A nanobody against holo-[acyl-carrier-protein] synthase

The chemical problem at this site was its mixed character. Helices and loops placed aromatic and aliphatic side chains among charged ones, so a binder had to cover greasy surface while accommodating polar groups that would otherwise face water. The target was holo-[acyl-carrier-protein] synthase from a candidate bacterial phylum, and the binder was a nanobody. Every structure and outcome here was computed, and none was measured.

Target: MVRIGVDIVDIPRIRKAYEKYRDRFLKRVYSDAEIDYAFSRIDPFPSLAVRFAAKEAILKASGLRLPYHRIEILGRPPQVFINGRKGEGFSISLSHSSHDAVAVVIWVDTGN

Starting nanobody: EVQLVESGGGLVQAGGSLRLSCVASGIGASLDNMAWYRQPPGNERDWVATILGSTKRYADSVKGRFTVSRDNAKNTLYLQMNSLEPEDTATYYCWDFDKKIWGQGTLVTVSS

Predicted complex (target, then binder):
Amino acid sequence: MVRIGVDIVDIPRIRKAYEKYRDRFLKRVYSDAEIDYAFSRIDPFPSLAVRFAAKEAILKASGLRLPYHRIEILGRPPQVFINGRKGEGFSISLSHSSHDAVAVVIWVDTGN
Amino acid sequence: EVQLVESGGGLVQAGGSLRLSCVASGIGASLDNMAWYRQPPGNERDWVATILGSTKRYADSVKGRFTVSRDNAKNTLYLQMNSLEPEDTATYYCWDFDKKIWGQGTLVTVSS
């Protein structure tokens, strides 16, 4: 079975959430590796926003119930990791404009 | 208008220490969301450290040796650099994520 998840996130909304909640927001949503990657960018918020959208899309596609920081989007091209293990059957694509971030997730359920 | 001026660079022996300063001047100067980057000779500008609010993140190559901090009363961002290595030789720049401005740079040369 093939399942699809899509999510769109307003980048300024992610910036505002960080400004209000700081470390609590970051640690609730992202892994340390994702935070390091985002903060290495001249503007971290597109990277944070698109990963937030990706986690939403992953949960929509898979039906998993996990805290967001347990889902990691790492590497080039981006790969999905769940609880530190490569997420089987996930394919993702990420994009952003100056204002919005979008993630598309395809999940192939092998019945395991 | 806010301007950023780095200082504290110079020639230092391997194993030595330096503290870089980035002074923000102008009305409304704030150092809440700042980073340090460096440009080694003949290379691209690399991320060094970021401070966003209370969150501090470091490139792997400098973790444990460099510390970013700020003194809001003096509108000054610091980079404490310990256990310097020849590979740390670069022009160091501060970056303001909110105002999207660079400082002019300060040269650090680490000799063996």

Numbering runs sequentially along each chain, without an antibody scheme. Replacements were always in the binder, and each candidate was built from and compared with the current lead, initially the starting nanobody.

Candidate 1. We begin in CDR2, with T to S at position 55. The threonine hydrogen-bonded to the target's D23 and lay against its F39. The variant was predicted to be a worse binder than the current lead. No reliable pose emerged, but since serine keeps the hydroxyl, the missing methyl may have mattered.

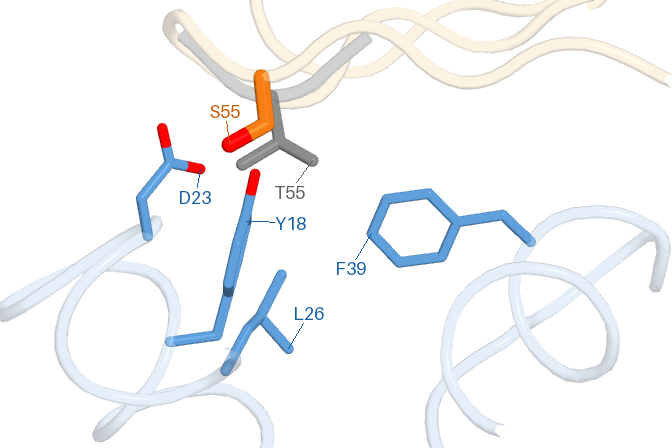
T to S at 55, overlaid on the earlier pose near target D23 and F39, with the old side chain gray, the new one orange and target residues blue. The close-ups each come from a single predicted structure, whose polar contacts are dashed; the description keeps to bonds found in a majority of the models.

Candidate 2. This combined N to E at position 33 in CDR1, L to F at 52 and R to N at 57. N33 grazed the target's R15, Y18 and R22, L52 contacted its Y18 and F39, and R57 formed salt bridges with its D32 and D36. Given these replacements, the nanobody was expected to bind far worse. Its placement became uncertain, and no single change could be blamed.

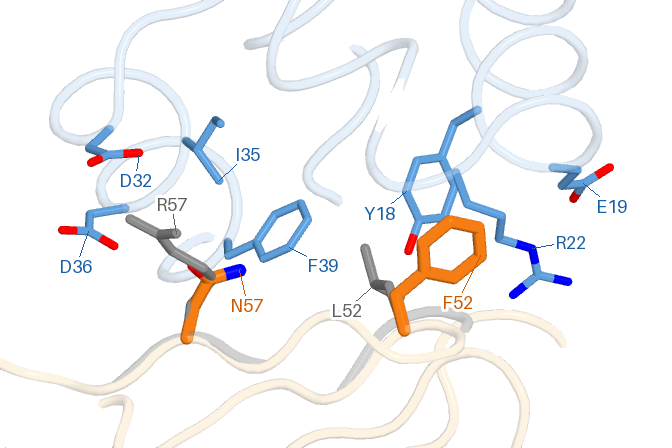
L to F at 52 and R to N at 57, overlaid on the earlier pose near target Y18, D32, D36 and F39.

Candidate 3. Next came S to N at position 54, where the serine hydrogen-bonded to the target's D23. The replacement sharply weakened predicted binding and left no dependable pose. Perhaps the longer amide could not reproduce the hydroxyl's geometry.

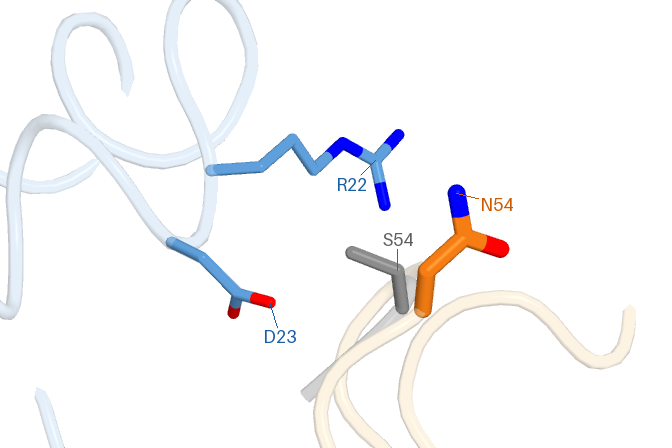
S to N at 54, overlaid on the earlier pose near target R22 and D23.

Candidate 4. Here the replacements were D to Y at position 32, N to A at 33 and, in CDR3, F to Y at 97. D32 and N33 hardly reached the target, while F97 rested on its I42, D43 and P44. The variant was modelled as a far better binder and became the current lead. The pose shifted: Y32 lay against target R22 and hydrogen-bonded to D23, while Y97 bonded to the backbone of target F39 and R41. Binder D98 gained a salt bridge to target R22, although framework W47 lost target F39. Tyrosine's pairing of ring and hydroxyl plausibly suited this mixed surface, but the replacements were not separated.

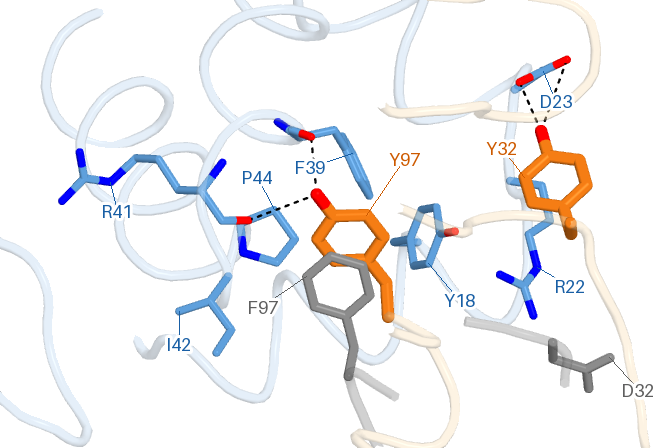
F to Y at 97 and D to Y at 32, with target R22, D23, F39, R41 and I42.

Candidate 5. The replacement was L to I at position 52, whose leucine sat against the target's F39. With it, the nanobody was expected to bind far worse. Isoleucine still touched F39, so the contacts did not explain the loss.

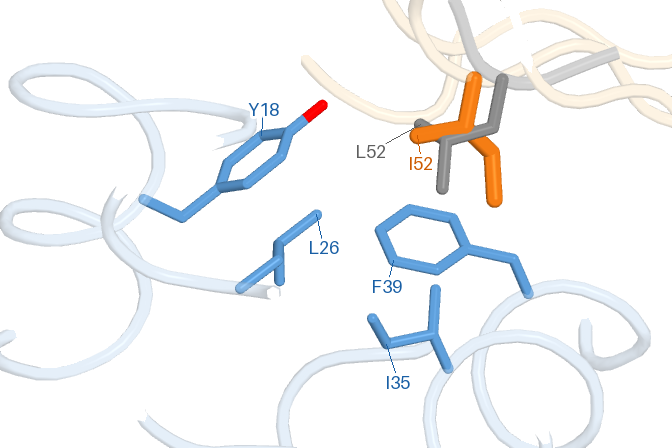
L to I at 52, with target Y18, L26, I35 and F39.

Candidate 6. Then came R to P at position 57. In the shifted pose, the arginine merely leaned on the target's D36. The replacement strengthened predicted binding, giving a new current lead. Proline kept that contact and binder L52 reached target Y18, though binder D98 lost its hydrogen bond to that tyrosine. With no salt bridge left to sacrifice, proline may have helped by stiffening the backbone.

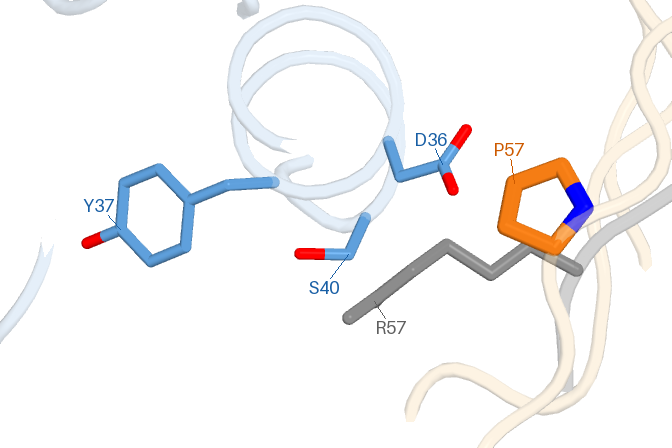
R to P at 57, with target D36, Y37 and S40.

Candidate 7. This joined A to M at position 33, L to I at 52 and Y to V at 97. A33 brushed the target's Y18, L52 met its Y18 and F39, and Y97 engaged its stretch from F39 to P44. The variant was predicted to be a far worse binder, with no trustworthy pose. Losing the tyrosine was a plausible cause, but I52 had already fared badly alone.

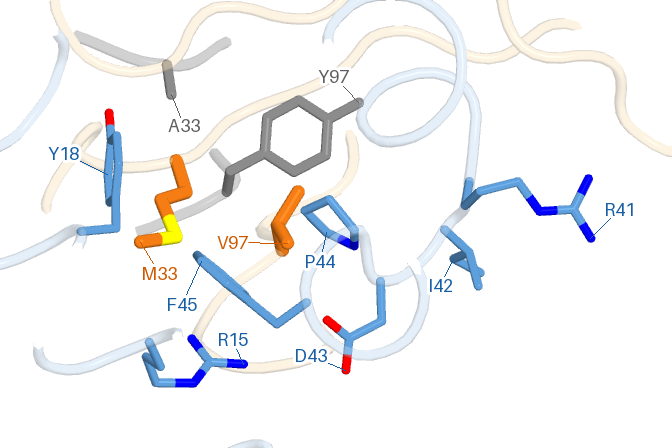
Y to V at 97 and A to M at 33, with target Y18, R41, I42 and P44.

Candidate 8. The replacements were Y to F at positions 32 and 97, and K to G at 100. The tyrosines hydrogen-bonded to the target's D23 and backbone, respectively, while K100 sat near the like-charged target R15. So altered, the nanobody was expected to bind worse. Both rings stayed in contact, but their hydrogen bonds vanished, which probably outweighed any relief from removing the lysine.

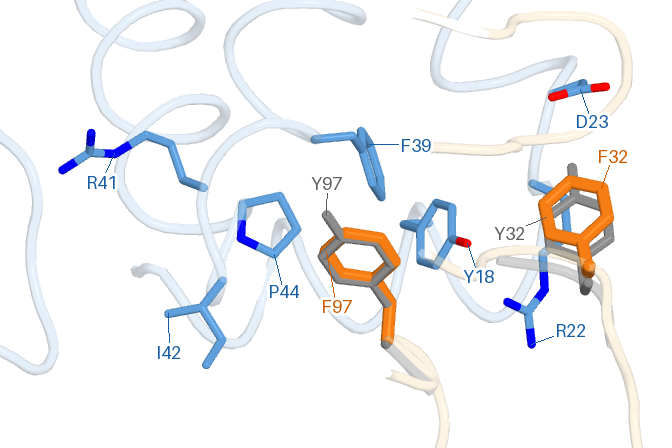
Y to F at 97 and 32, with target R22, D23, F39 and R41.

Candidate 9. Next was D to Y at position 98, where the aspartate formed a salt bridge with the target's R22. The replacement greatly weakened predicted binding, and the complex could not be placed with confidence. Lost charge, added bulk or both could have been responsible.

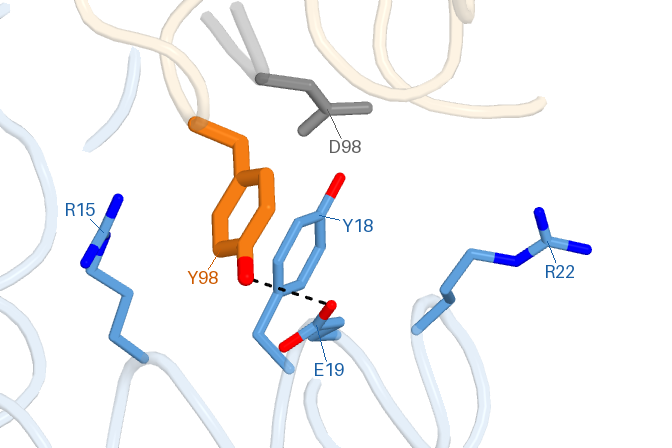
D to Y at 98, with target R15, Y18 and R22.

Candidate 10. This combined L to F at position 52, T to Y at 55 and Y to H at 97. L52 contacted the target's Y18 and F39, T55 skimmed its K27 and D36, and Y97 bonded to the backbone of its F39 and R41. The variant was modelled as a far worse binder. F52 and Y55 found new contacts around target I35, while H97 bonded to the backbone of target I42 instead. The extra packing apparently could not make up for what was displaced.

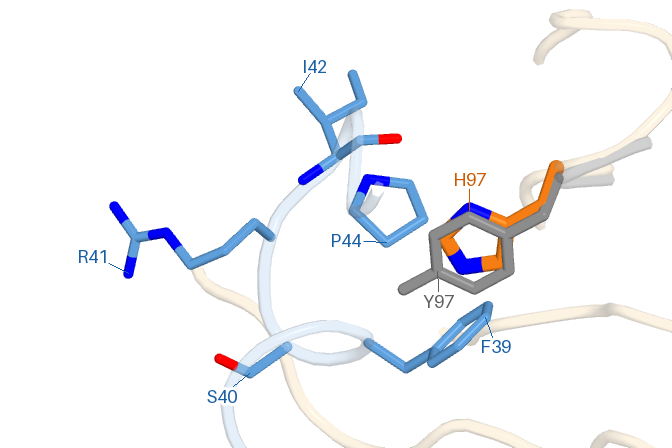
Y to H at 97, with target F39, R41, I42 and P44.

Candidate 11. The replacement was D to N at position 98, again the partner of the target's R22. With it, the nanobody was expected to bind far worse. Asparagine hydrogen-bonded to target Y18 but lost the salt bridge. Because the two side chains are nearly the same size, this pointed to the charge itself.

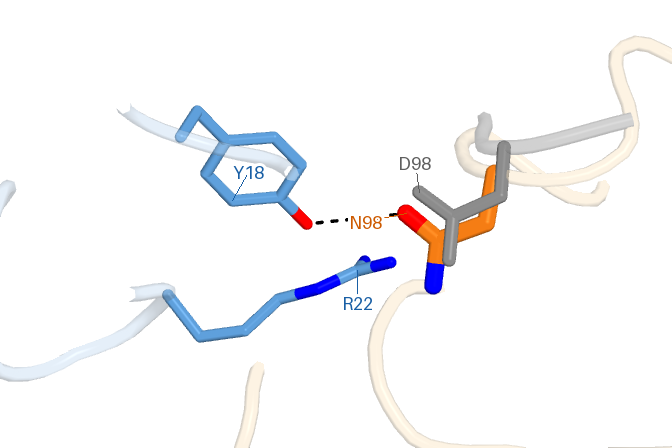
D to N at 98, with target Y18 and R22.

Candidate 12. Then came Y to I at position 32, whose tyrosine lay against the target's Y18 and R22 and hydrogen-bonded to its D23. The replacement weakened predicted binding. Isoleucine retained only R22, suggesting that hydrophobicity could not substitute for tyrosine's reach and hydroxyl.

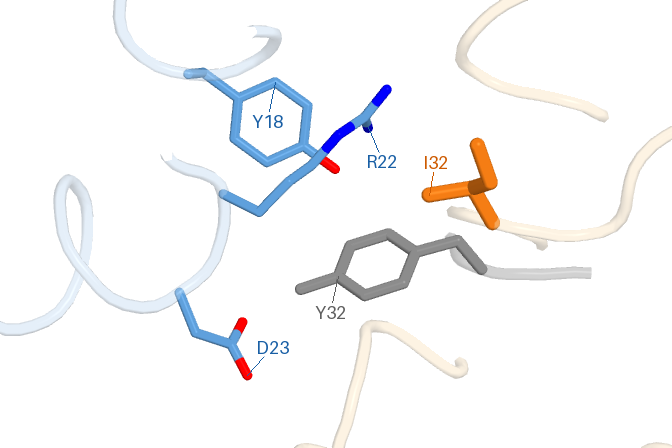
Y to I at 32, with target Y18, R22 and D23.

Candidate 13. This paired Y to V at position 32 with A to P at 33. Y32 spanned the target's Y18, R22 and D23, whereas A33 only grazed Y18. The variant was predicted to be a far worse binder. Proline settled against target Y18, but valine scarcely reached R22, and binder Y97 lost its bond to target R41. The smaller side chain and altered backbone may both have contributed.

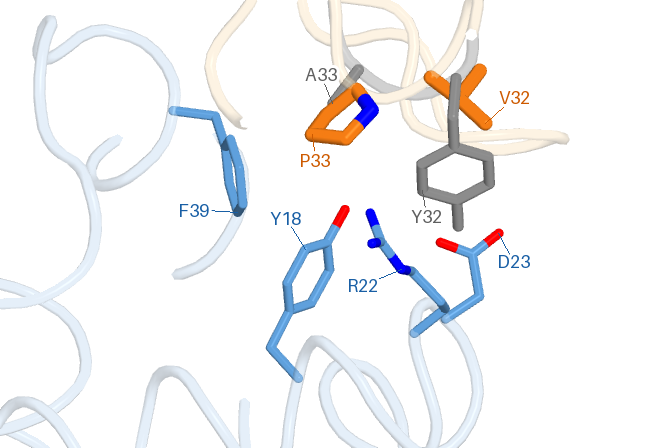
Y to V at 32 and A to P at 33, with target Y18, R22 and D23.

Candidate 14. The replacements were L to V at position 52 and T to S at 55. L52 touched the target's Y18 and F39, while T55 now lay at the fringe, near its K27 and D36. Given both, the nanobody was expected to bind better, and it became the current lead. V52 kept target F39, binder Y32 added a bond to the backbone of target D23, and binder D98 regained target Y18. Trimming CDR2 may have let the neighbouring loops settle closer. Serine had been unfavorable earlier, but position 55 then had different contacts.

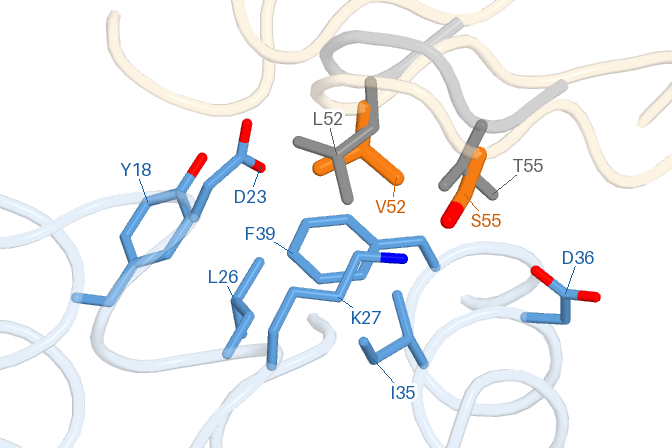
L to V at 52 and T to S at 55, with target Y18, K27, D36 and F39.

Candidate 15. This made Y to F at positions 32 and 97, and W to F at 95. All three old residues combined packing with hydrogen bonding, W95 doing both at the target's I42. The replacements weakened predicted binding. The phenylalanines still packed but made none of those bonds, again suggesting that rings alone were insufficient.

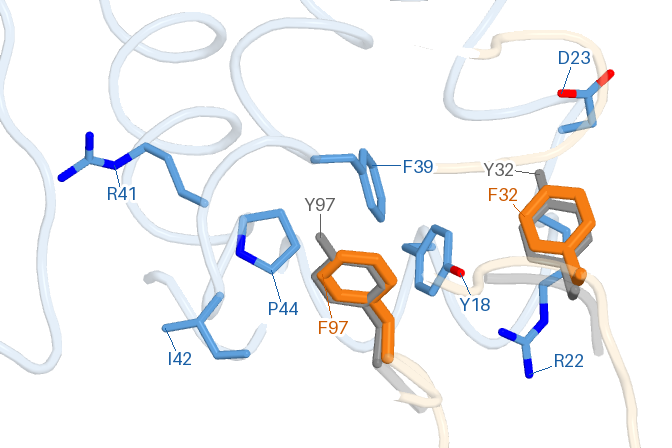
Y to F at 97 and 32, with target D23, F39, R41 and I42.

Candidate 16. Here we had T to V at position 50 and Y to R at 97. Both old residues lay against the target's F39 and hydrogen-bonded to its backbone. The variant was modelled as a far worse binder, without a credible pose. Valine lacked the hydroxyl and arginine put charge beside hydrophobic surface; either might have been responsible.

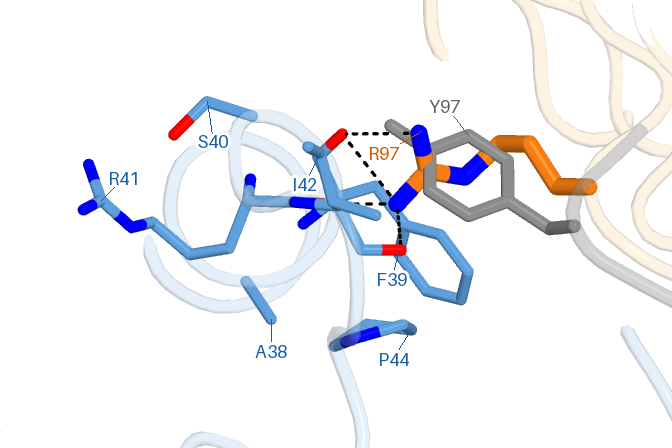
Y to R at 97, with target F39, R41, I42 and P44.

Candidate 17. This paired Y to R at position 32 with P to E at 57. Y32 engaged the target's Y18, R22 and D23, and P57 rested on its D36. With these, the nanobody was expected to bind far worse. The pose was unresolved, but each new charge could have faced a like charge, at target R22 and D36 respectively.

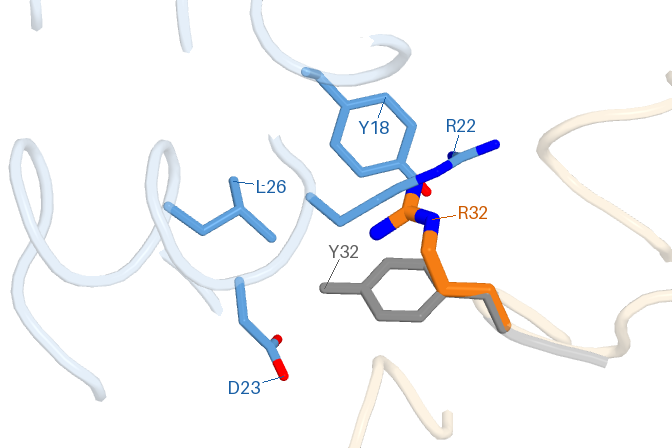
Y to R at 32, overlaid on the earlier pose near target Y18, R22 and D23.

The best design overall was candidate 14, carrying Y32, A33, V52, S55, P57 and Y97. It had a confidently modelled interface and was predicted to bind far better than the starting nanobody.

Final nanobody: EVQLVESGGGLVQAGGSLRLSCVASGIGASLYAMAWYRQPPGNERDWVATIVGSSKPYADSVKGRFTVSRDNAKNTLYLQMNSLEPEDTATYYCWDYDKKIWGQGTLVTVSS

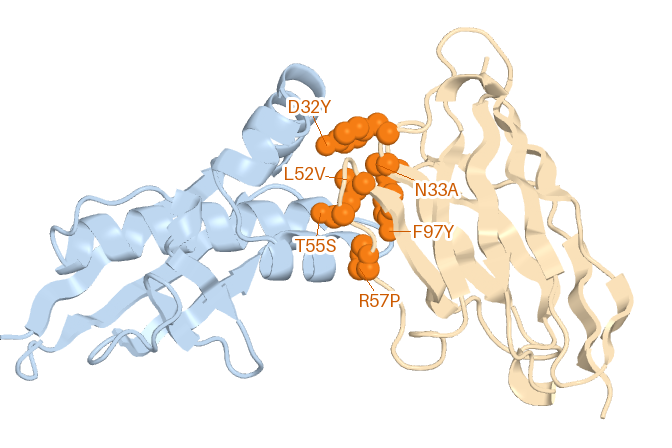
The final complex, with the target pale blue, the binder pale orange and side chains differing from the start as orange spheres.

What, then, did this target want? The predictions favored side chains that could pack and hydrogen-bond at once. Tyrosine at binder position 32 covered target Y18 and R22 while bonding to D23. Tyrosine at 97 covered target F39, I42 and P44 while bonding to the backbone. Binder T50 served a similar double role at target F39, as did Y37 and W95 at target I42.

The predictions also favored a negative charge at binder position 98, opposite target R22, and a compact CDR2 with valine at 52, serine at 55 and proline at 57, though the valine and serine succeeded only as a pair. They disfavored neutralizing position 98, isoleucine at 52, asparagine at 54 in the starting pose, and every candidate that gave up the tyrosine at 32 or 97.